# Mutating a nanobody against the trigger factor PPIase domain

The target is the FKBP-type PPIase domain of trigger factor from Bdellovibrio bacteriovorus.

Target sequence: GDIAVINFEGFMGGAPLENGSGTDHHLELGAKQFIEGFEDGIVGMKKGETKTLSLKFPDPYHSAELAGKPVEFKVTLNQIKAKVLP

Starting nanobody (both chains numbered sequentially): QVQLQESGGGLVQAGGSLRLSCAASGILSSFNAGAWYRQTPGKQRERIAIINDRGRTNYVDSVKGRFTISRDDAKNTMYLQMNSLIPEDTAVYYCNLINILMREGGDFWGRGTQVTVSS

Computed backbone of the complex, before any changes:
Amino acid sequence: GDIAVINFEGFMGGAPLENGSGTDHHLELGAKQFIEGFEDGIVGMKKGETKTLSLKFPDPYHSAELAGKPVEFKVTLNQIKAKVLP
Amino acid sequence: QVQLQESGGGLVQAGGSLRLSCAASGILSSFNAGAWYRQTPGKQRERIAIINDRGRTNYVDSVKGRFTISRDDAKNTMYLQMNSLIPEDTAVYYCNLINILMREGGDFWGRGTQVTVSS
Repeated sequence: GDIAVINFEGFMGGAPLENGSGTDHHLELGAKQFIEGFEDGIVGMKKGETKTLSLKFPDPYHSAELAGKPVEFKVTLNQIKAKVLP
Repeated sequence: QVQLQESGGGLVQAGGSLRLSCAASGILSSFNAGAWYRQTPGKQRERIAIINDRGRTNYVDSVKGRFTISRDDAKNTMYLQMNSLIPEDTAVYYCNLINILMREGGDFWGRGTQVTVSS
């Protein structure tokens, strides 16, 4: 239920991944929605901390071009928010 | 199961303007990239504008100079400003938003909004 607010940049083979970045990107935690290892990789990060995650895109994936390929994400945790209900 | 809904469509006179909106709030946390598509009856859906994760935009020639795609990340919303509309712009307009971090279903589509440009 909590919302992580992060910056991230994706890299494949050392090159920036097209459409692979986000600034103040809001992610709802706990729903197992994300590529394997991403959410686990940010658990325990402190506000302001930057960490590089070495992951793989799933296979199959909604982008066949990326399916199964290794990727590195440089992630900065900006804040954690409680989910606000209307 | 998540489906977006565009707003701002309608009937407008040739030469007029419309602004379409596609809000992702409450449906997904954020988006990396977005695009606007349009479709006329009997034709394939055409991507007409894109905005990438760094705000870089690209347009098909038929709308370049008249349409502007933009994003407001604080509102988790993508826009299409349509100026100098002509009858050939009449179509159903669809938004498409991408979240690269999602394992499944990171390619979200709107239901579409009708834009009708009268001569």

All structures and binding changes here are computed predictions, not measurements.

## 1. Arg103→Tyr/Gly106→Ala

What Arg103→Tyr/Gly106→Ala does to predicted binding is weaken it greatly. In the binder's CDR3, Arg103 hydrogen-bonds to the backbone of target Lys32 and Gln33 and rests against Phe34, while Gly106 only grazes target His62. The mutant has no reliable modelled pose, so neither mutation can be singled out. The starting nanobody remains the parent sequence.

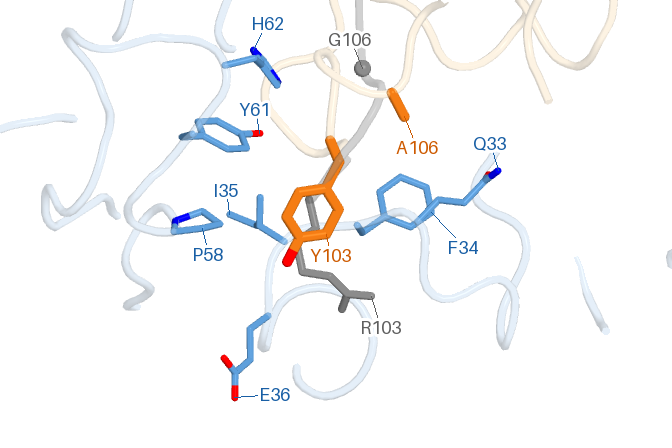
Arg103→Tyr/Gly106→Ala near target Gln33, Phe34 and His62, with old side chains gray, new ones orange and target residues blue. Each close-up shows one of several predicted models, with close polar atoms joined by dashes; the text goes by what most predictions agree on, which may be fewer bonds.

## 2. Asp53→Asn/Ile100→Gly

After Asp53→Asn/Ile100→Gly, the binder is predicted to bind far more loosely. Asp53 in CDR2 hydrogen-bonds along target Asn19, Gly20 and Ser21, and Ile100 in CDR3 lies against target Phe8, Leu17 and Phe57. No dependable pose emerges. Losing the aspartate's charge or the isoleucine's bulk could be responsible, and both mutations are dropped.

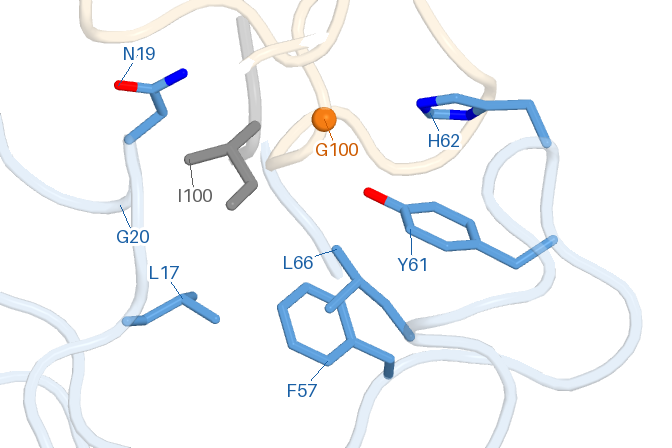
Ile100→Gly beside target Leu17, Phe57 and Tyr61.

## 3. Leu101→Phe

Carrying Leu101→Phe, the binder is expected to attach less firmly. Leu101 in CDR3 sits among target Phe8, Phe38 and Phe73, with a backbone hydrogen bond to Ile35. Phenylalanine keeps that bond and trades Phe38 for Phe34, but the binder's Ile100 loses touch with target Phe8 and Phe57. The larger ring may crowd its neighbor, so leucine stays.

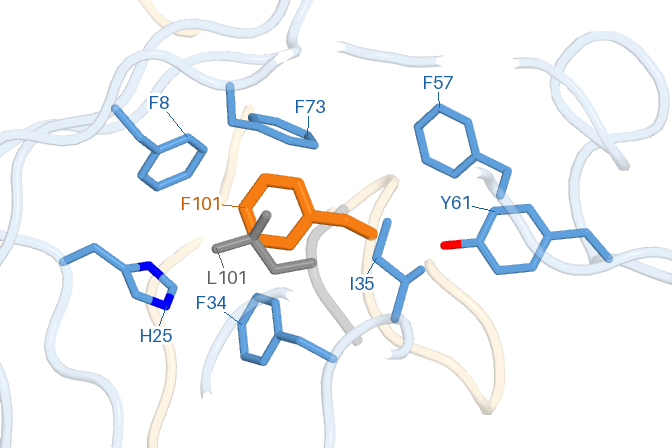
Leu101→Phe among target Phe8, Phe34 and Phe73.

## 4. Asn99→Ser/Met102→Phe

Asn99→Ser/Met102→Phe weakens predicted binding. In CDR3, Asn99 only brushes target His25 and His62, and serine makes no lasting contact. Phe102 keeps methionine's contact with target Gln33, adding Phe34 and a backbone hydrogen bond to Tyr61. These gains do not explain the decline, and the pair is discarded.

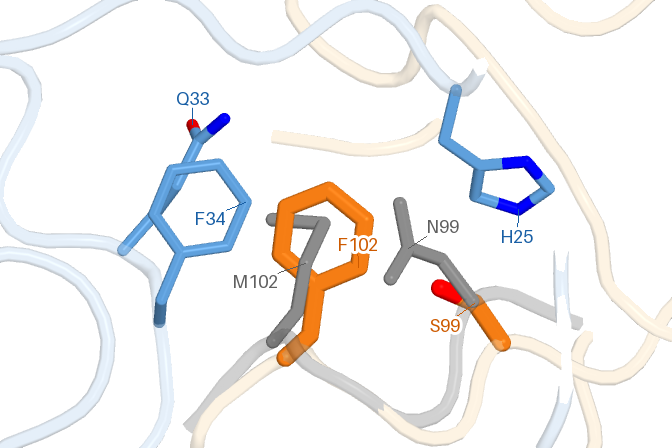
Asn99→Ser/Met102→Phe near target His25, Gln33 and Phe34.

## 5. Phe31→Ile/Asp53→Glu

After Phe31→Ile/Asp53→Glu, the binder is expected to bind much more loosely. Position 31 in CDR1 skims target His25 with either side chain. Glu53, however, gives up aspartate's bonds to target Asn19, Gly20 and Ser21, reaching Gly22 and Thr23 instead. One extra methylene probably overshoots the site, although the mutation is not tested alone. Neither is kept.

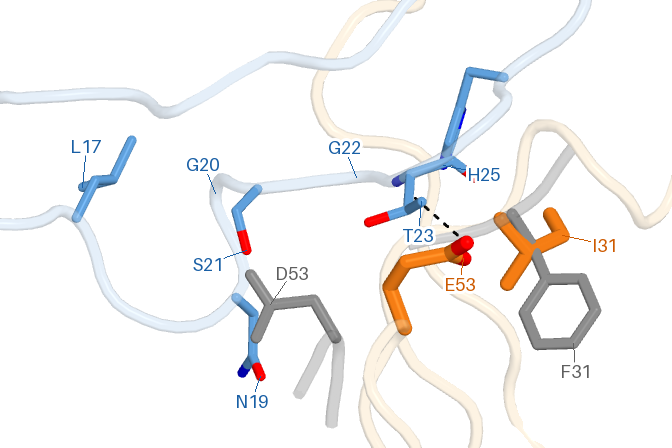
Phe31→Ile/Asp53→Glu beside target Asn19 to Thr23 and His25.

## 6. Ser30→Asn/Asn32→Ile

Carrying Ser30→Asn/Asn32→Ile, the binder is predicted to attach more firmly. In CDR1, Asn30 retains serine's contacts with target His25 and His26 and adds backbone hydrogen bonds to both. Ile32 exchanges a hydrogen bond to the backbone of target Ser21 for packing against Phe8 and Asn19. Better backbone pairing and nonpolar cover for the Phe8 ring may both contribute. This design becomes the parent sequence.

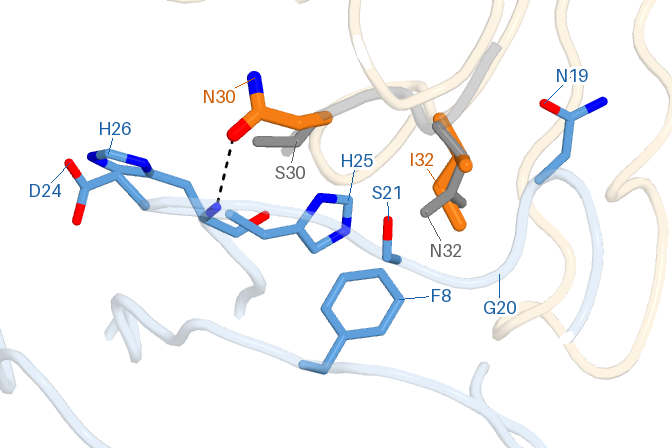
Ser30→Asn/Asn32→Ile near target Phe8, Asn19, His25 and His26.

## 7. Ile100→Gln

What Ile100→Gln does to modelled binding is strengthen it. Isoleucine lies against target Leu17, Gly20, Phe57 and Phe73. Glutamine instead hydrogen-bonds to the backbone of target Glu18 and Asn19 and touches Leu66, preserving the backbone bond to Tyr61. Meanwhile the binder's Leu101 picks up target Phe34 and Phe57. The amide appears to satisfy a polar loop while leucine takes over the aromatic packing. Gln100 joins the parent sequence.

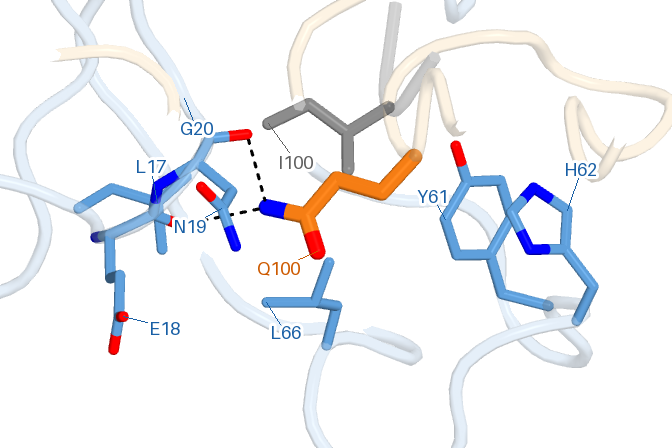
Ile100→Gln beside target Glu18, Asn19, Tyr61 and Leu66.

## 8. Asn30→Ser

After Asn30→Ser, the binder is predicted to bind more loosely. In this parent sequence, both residues touch target His25 and hydrogen-bond to the His26 backbone, so the contacts do not reveal the cause. The lone reversal does suggest that Asn30 helps in its own right, and it stays.

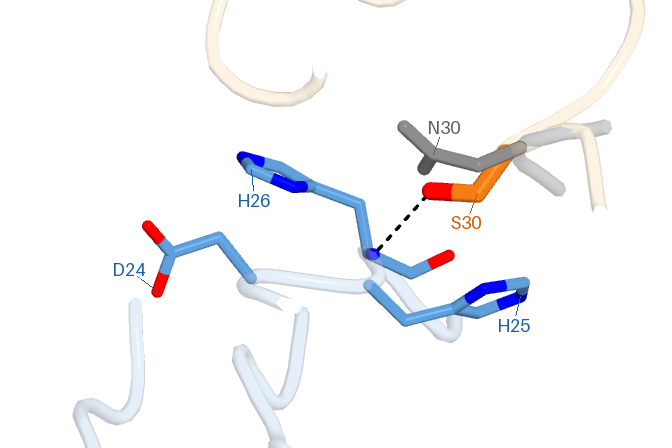
Asn30→Ser beside target Asp24, His25 and His26.

## 9. Asn52→Thr/Gln100→Glu

Carrying Asn52→Thr/Gln100→Glu, the binder is expected to attach far less firmly. Thr52 in CDR2 loses asparagine's faint contact with target Glu18 and Asn19. Glu100 still reaches target Tyr61 and Leu66 but forfeits the bonds to the Glu18 and Asn19 backbone. A carboxylate cannot donate hydrogen bonds as an amide does, and target Glu18 may repel it, though Thr52 could share the blame. Both are dropped.

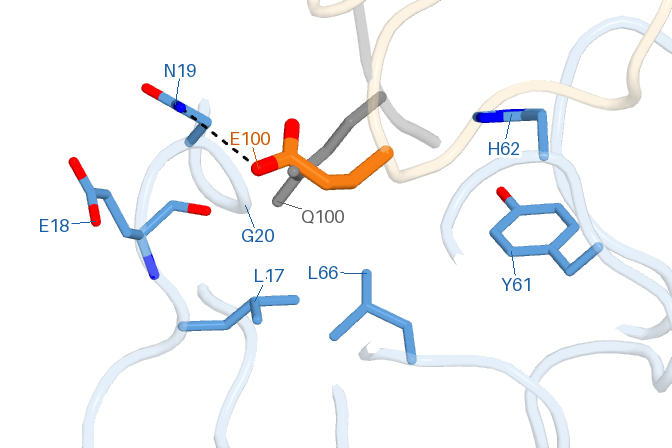
Gln100→Glu near target Glu18, Asn19 and Leu66.

## 10. Arg54→Asn/Arg103→Gln

Arg54→Asn/Arg103→Gln sharply weakens predicted binding. Arg54 in CDR2 forms a salt bridge with target Glu9, and Arg103 hydrogen-bonds along the backbone of target Lys32 to Phe34. The mutant finds no convincing pose. Shorter, neutral amides plausibly cannot do these jobs, but the two losses cannot be separated. Both arginines stay.

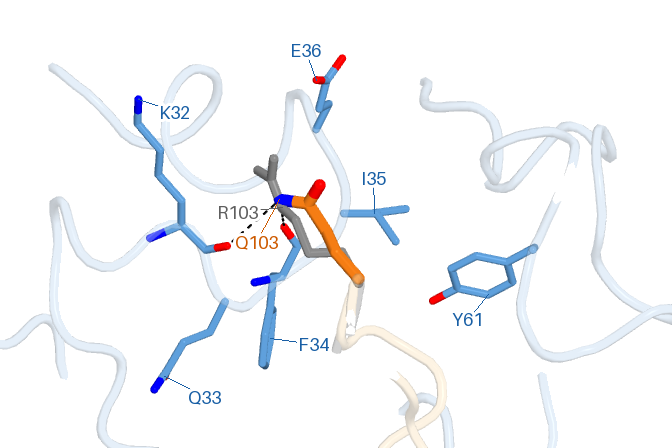
Arg103→Gln beside target Lys32, Gln33 and Phe34.

## 11. Met102→Gln/Gly105→Gln

After Met102→Gln/Gly105→Gln, the binder is predicted to bind much more loosely. Gln102 loses methionine's packing against target Phe34, and Gln105 loses glycine's backbone hydrogen bond to target His62. The binder's Gln100 also lets go of the target's Glu18 and Asn19 backbone, suggesting that CDR3 has shifted. The parent sequence is unchanged.

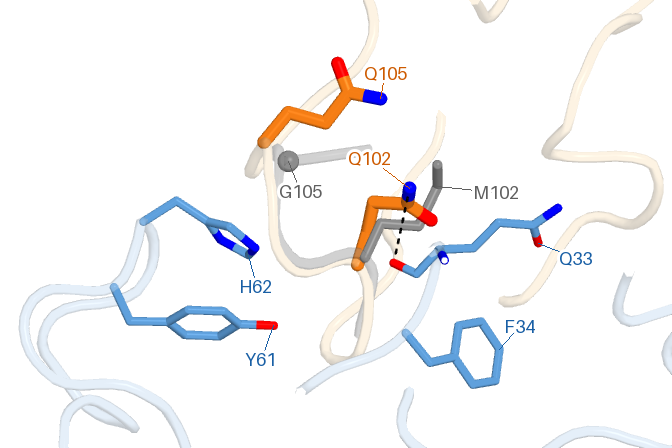
Met102→Gln/Gly105→Gln near target Gln33, Phe34 and His62.

## 12. Ser29→Gly/Ile32→Arg

Carrying Ser29→Gly/Ile32→Arg, the binder is predicted to attach much less firmly. Ser29 makes only glancing contacts around target His26 and Phe34, whereas Ile32 covers target Phe8 and Asn19. No trustworthy pose results. A long, charged arginine may fit poorly there, or glycine may loosen CDR1. Neither carries forward.

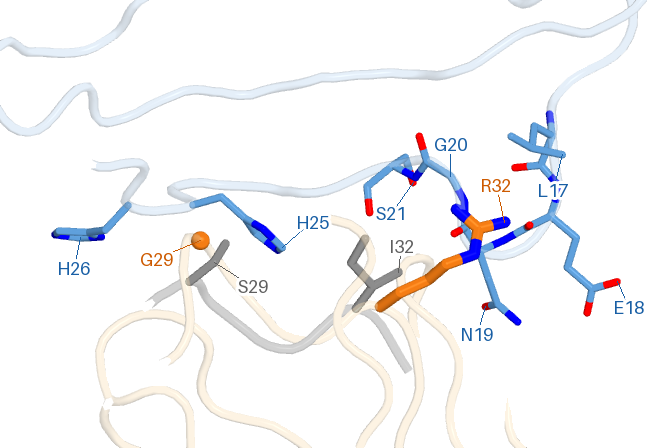
Ser29→Gly/Ile32→Arg laid onto the parent's pose, near target Asn19, His25 and His26.

## 13. Ile32→Asn/Gln100→Gly

What Ile32→Asn/Gln100→Gly does to computed binding is weaken it severely. It removes the isoleucine on target Phe8 and the amide that bonds to target Glu18 and Asn19, and the pose becomes uncertain. The starting nanobody docks with Asn32, so glycine is the likelier cause, though this is not isolated. Both are discarded.

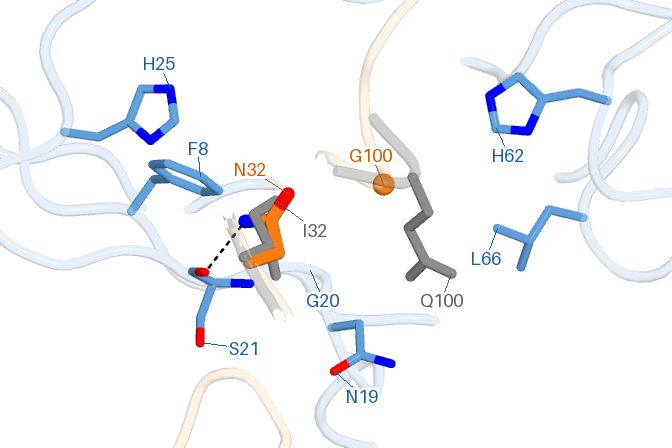
Ile32→Asn/Gln100→Gly near target Phe8, Asn19 and Leu66.

## 14. Ala33→Gly

After Ala33→Gly, the binder is expected to bind far more loosely. Ala33 in CDR1 hardly meets target Asn19, yet without its methyl group no reliable pose appears. So light a contact cannot explain this; alanine may instead steady the binder's own structure. It is retained.

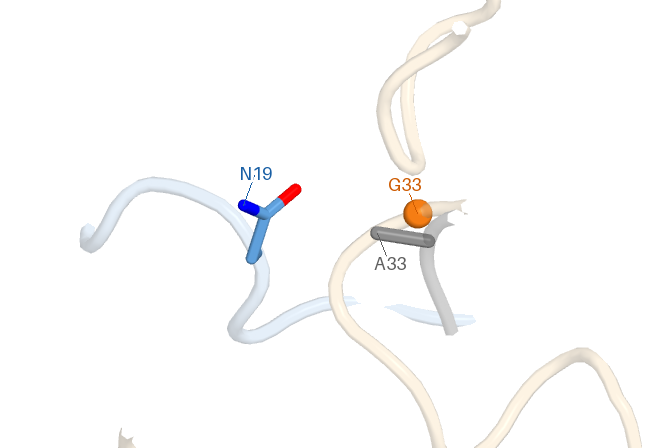
Ala33→Gly laid onto the parent's pose, beside target Asn19.

## 15. Asp53→Leu

Carrying Asp53→Leu, the binder is expected to attach far less firmly. Leucine resembles aspartate in shape, but its side chain cannot hydrogen-bond to target Asn19, Gly20 or Ser21, and no credible pose remains. Together with the asparagine and glutamate designs, this suggests that the site needs a short carboxylate. Asp53 stays.

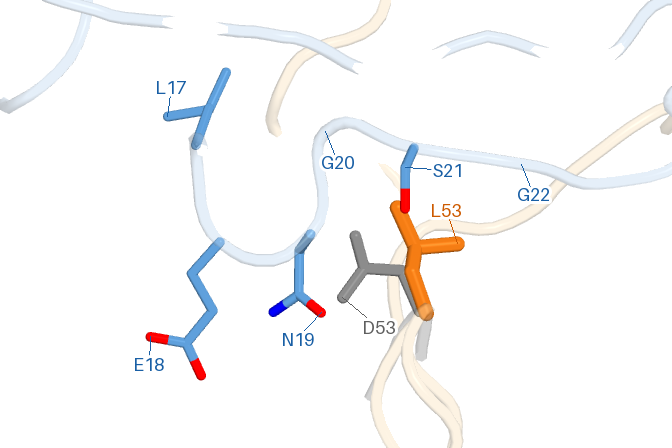
Asp53→Leu laid onto the parent's pose, beside target Asn19, Gly20 and Ser21.

## 16. Gln100→Leu/Met102→Phe

Gln100→Leu/Met102→Phe weakens predicted binding. Leu100 keeps target Tyr61 and Leu66 but cannot replace the amide's bonds to Glu18 and Asn19. Phe102 still lies against target Gln33 and Phe34, yet loses methionine's backbone bonds to Tyr61 and His62. Either loss could matter, and the pair is dropped.

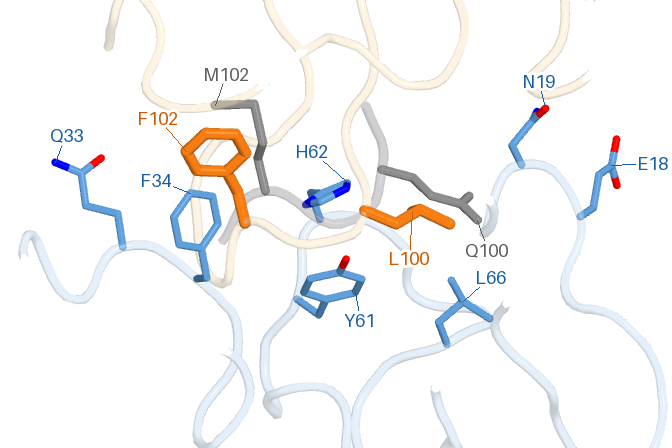
Gln100→Leu/Met102→Phe near target Glu18, Asn19, Phe34 and Tyr61.

## What the predictions favor

The best sequence is design 7, carrying Ser30→Asn/Asn32→Ile/Ile100→Gln. It has a confidently modelled interface and is predicted to bind far better than the starting nanobody.

Final sequence: QVQLQESGGGLVQAGGSLRLSCAASGILSNFIAGAWYRQTPGKQRERIAIINDRGRTNYVDSVKGRFTISRDDAKNTMYLQMNSLIPEDTAVYYCNLINQLMREGGDFWGRGTQVTVSS

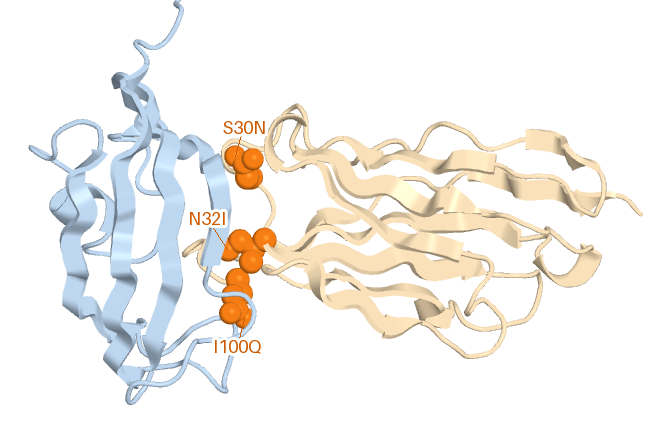
The final complex, target pale blue and binder pale orange, with the side chains that differ from the start as orange spheres.

The predictions favor moderately sized nonpolar side chains against the target's phenylalanines: Leu101 among Phe8, Phe34, Phe57 and Phe73, with Ile32 on Phe8 and Met102 on Phe34. Around these, they favor polar groups that reach the target's backbone: Asp53 at Asn19 to Ser21, Gln100 at Glu18 and Asn19, Asn30 at His26, and Arg103 at Lys32 to Phe34. The binder's Arg54 adds a salt bridge to target Glu9.

Single mutations argue against phenylalanine at binder position 101, leucine at 53, serine at 30 and glycine at 33. Less certainly, since the evidence comes from pairs, the predictions disfavor other replacements for Asp53, glycine, glutamate or leucine at 100, arginine at 32, and replacing Arg54, Met102, Arg103 or Gly105.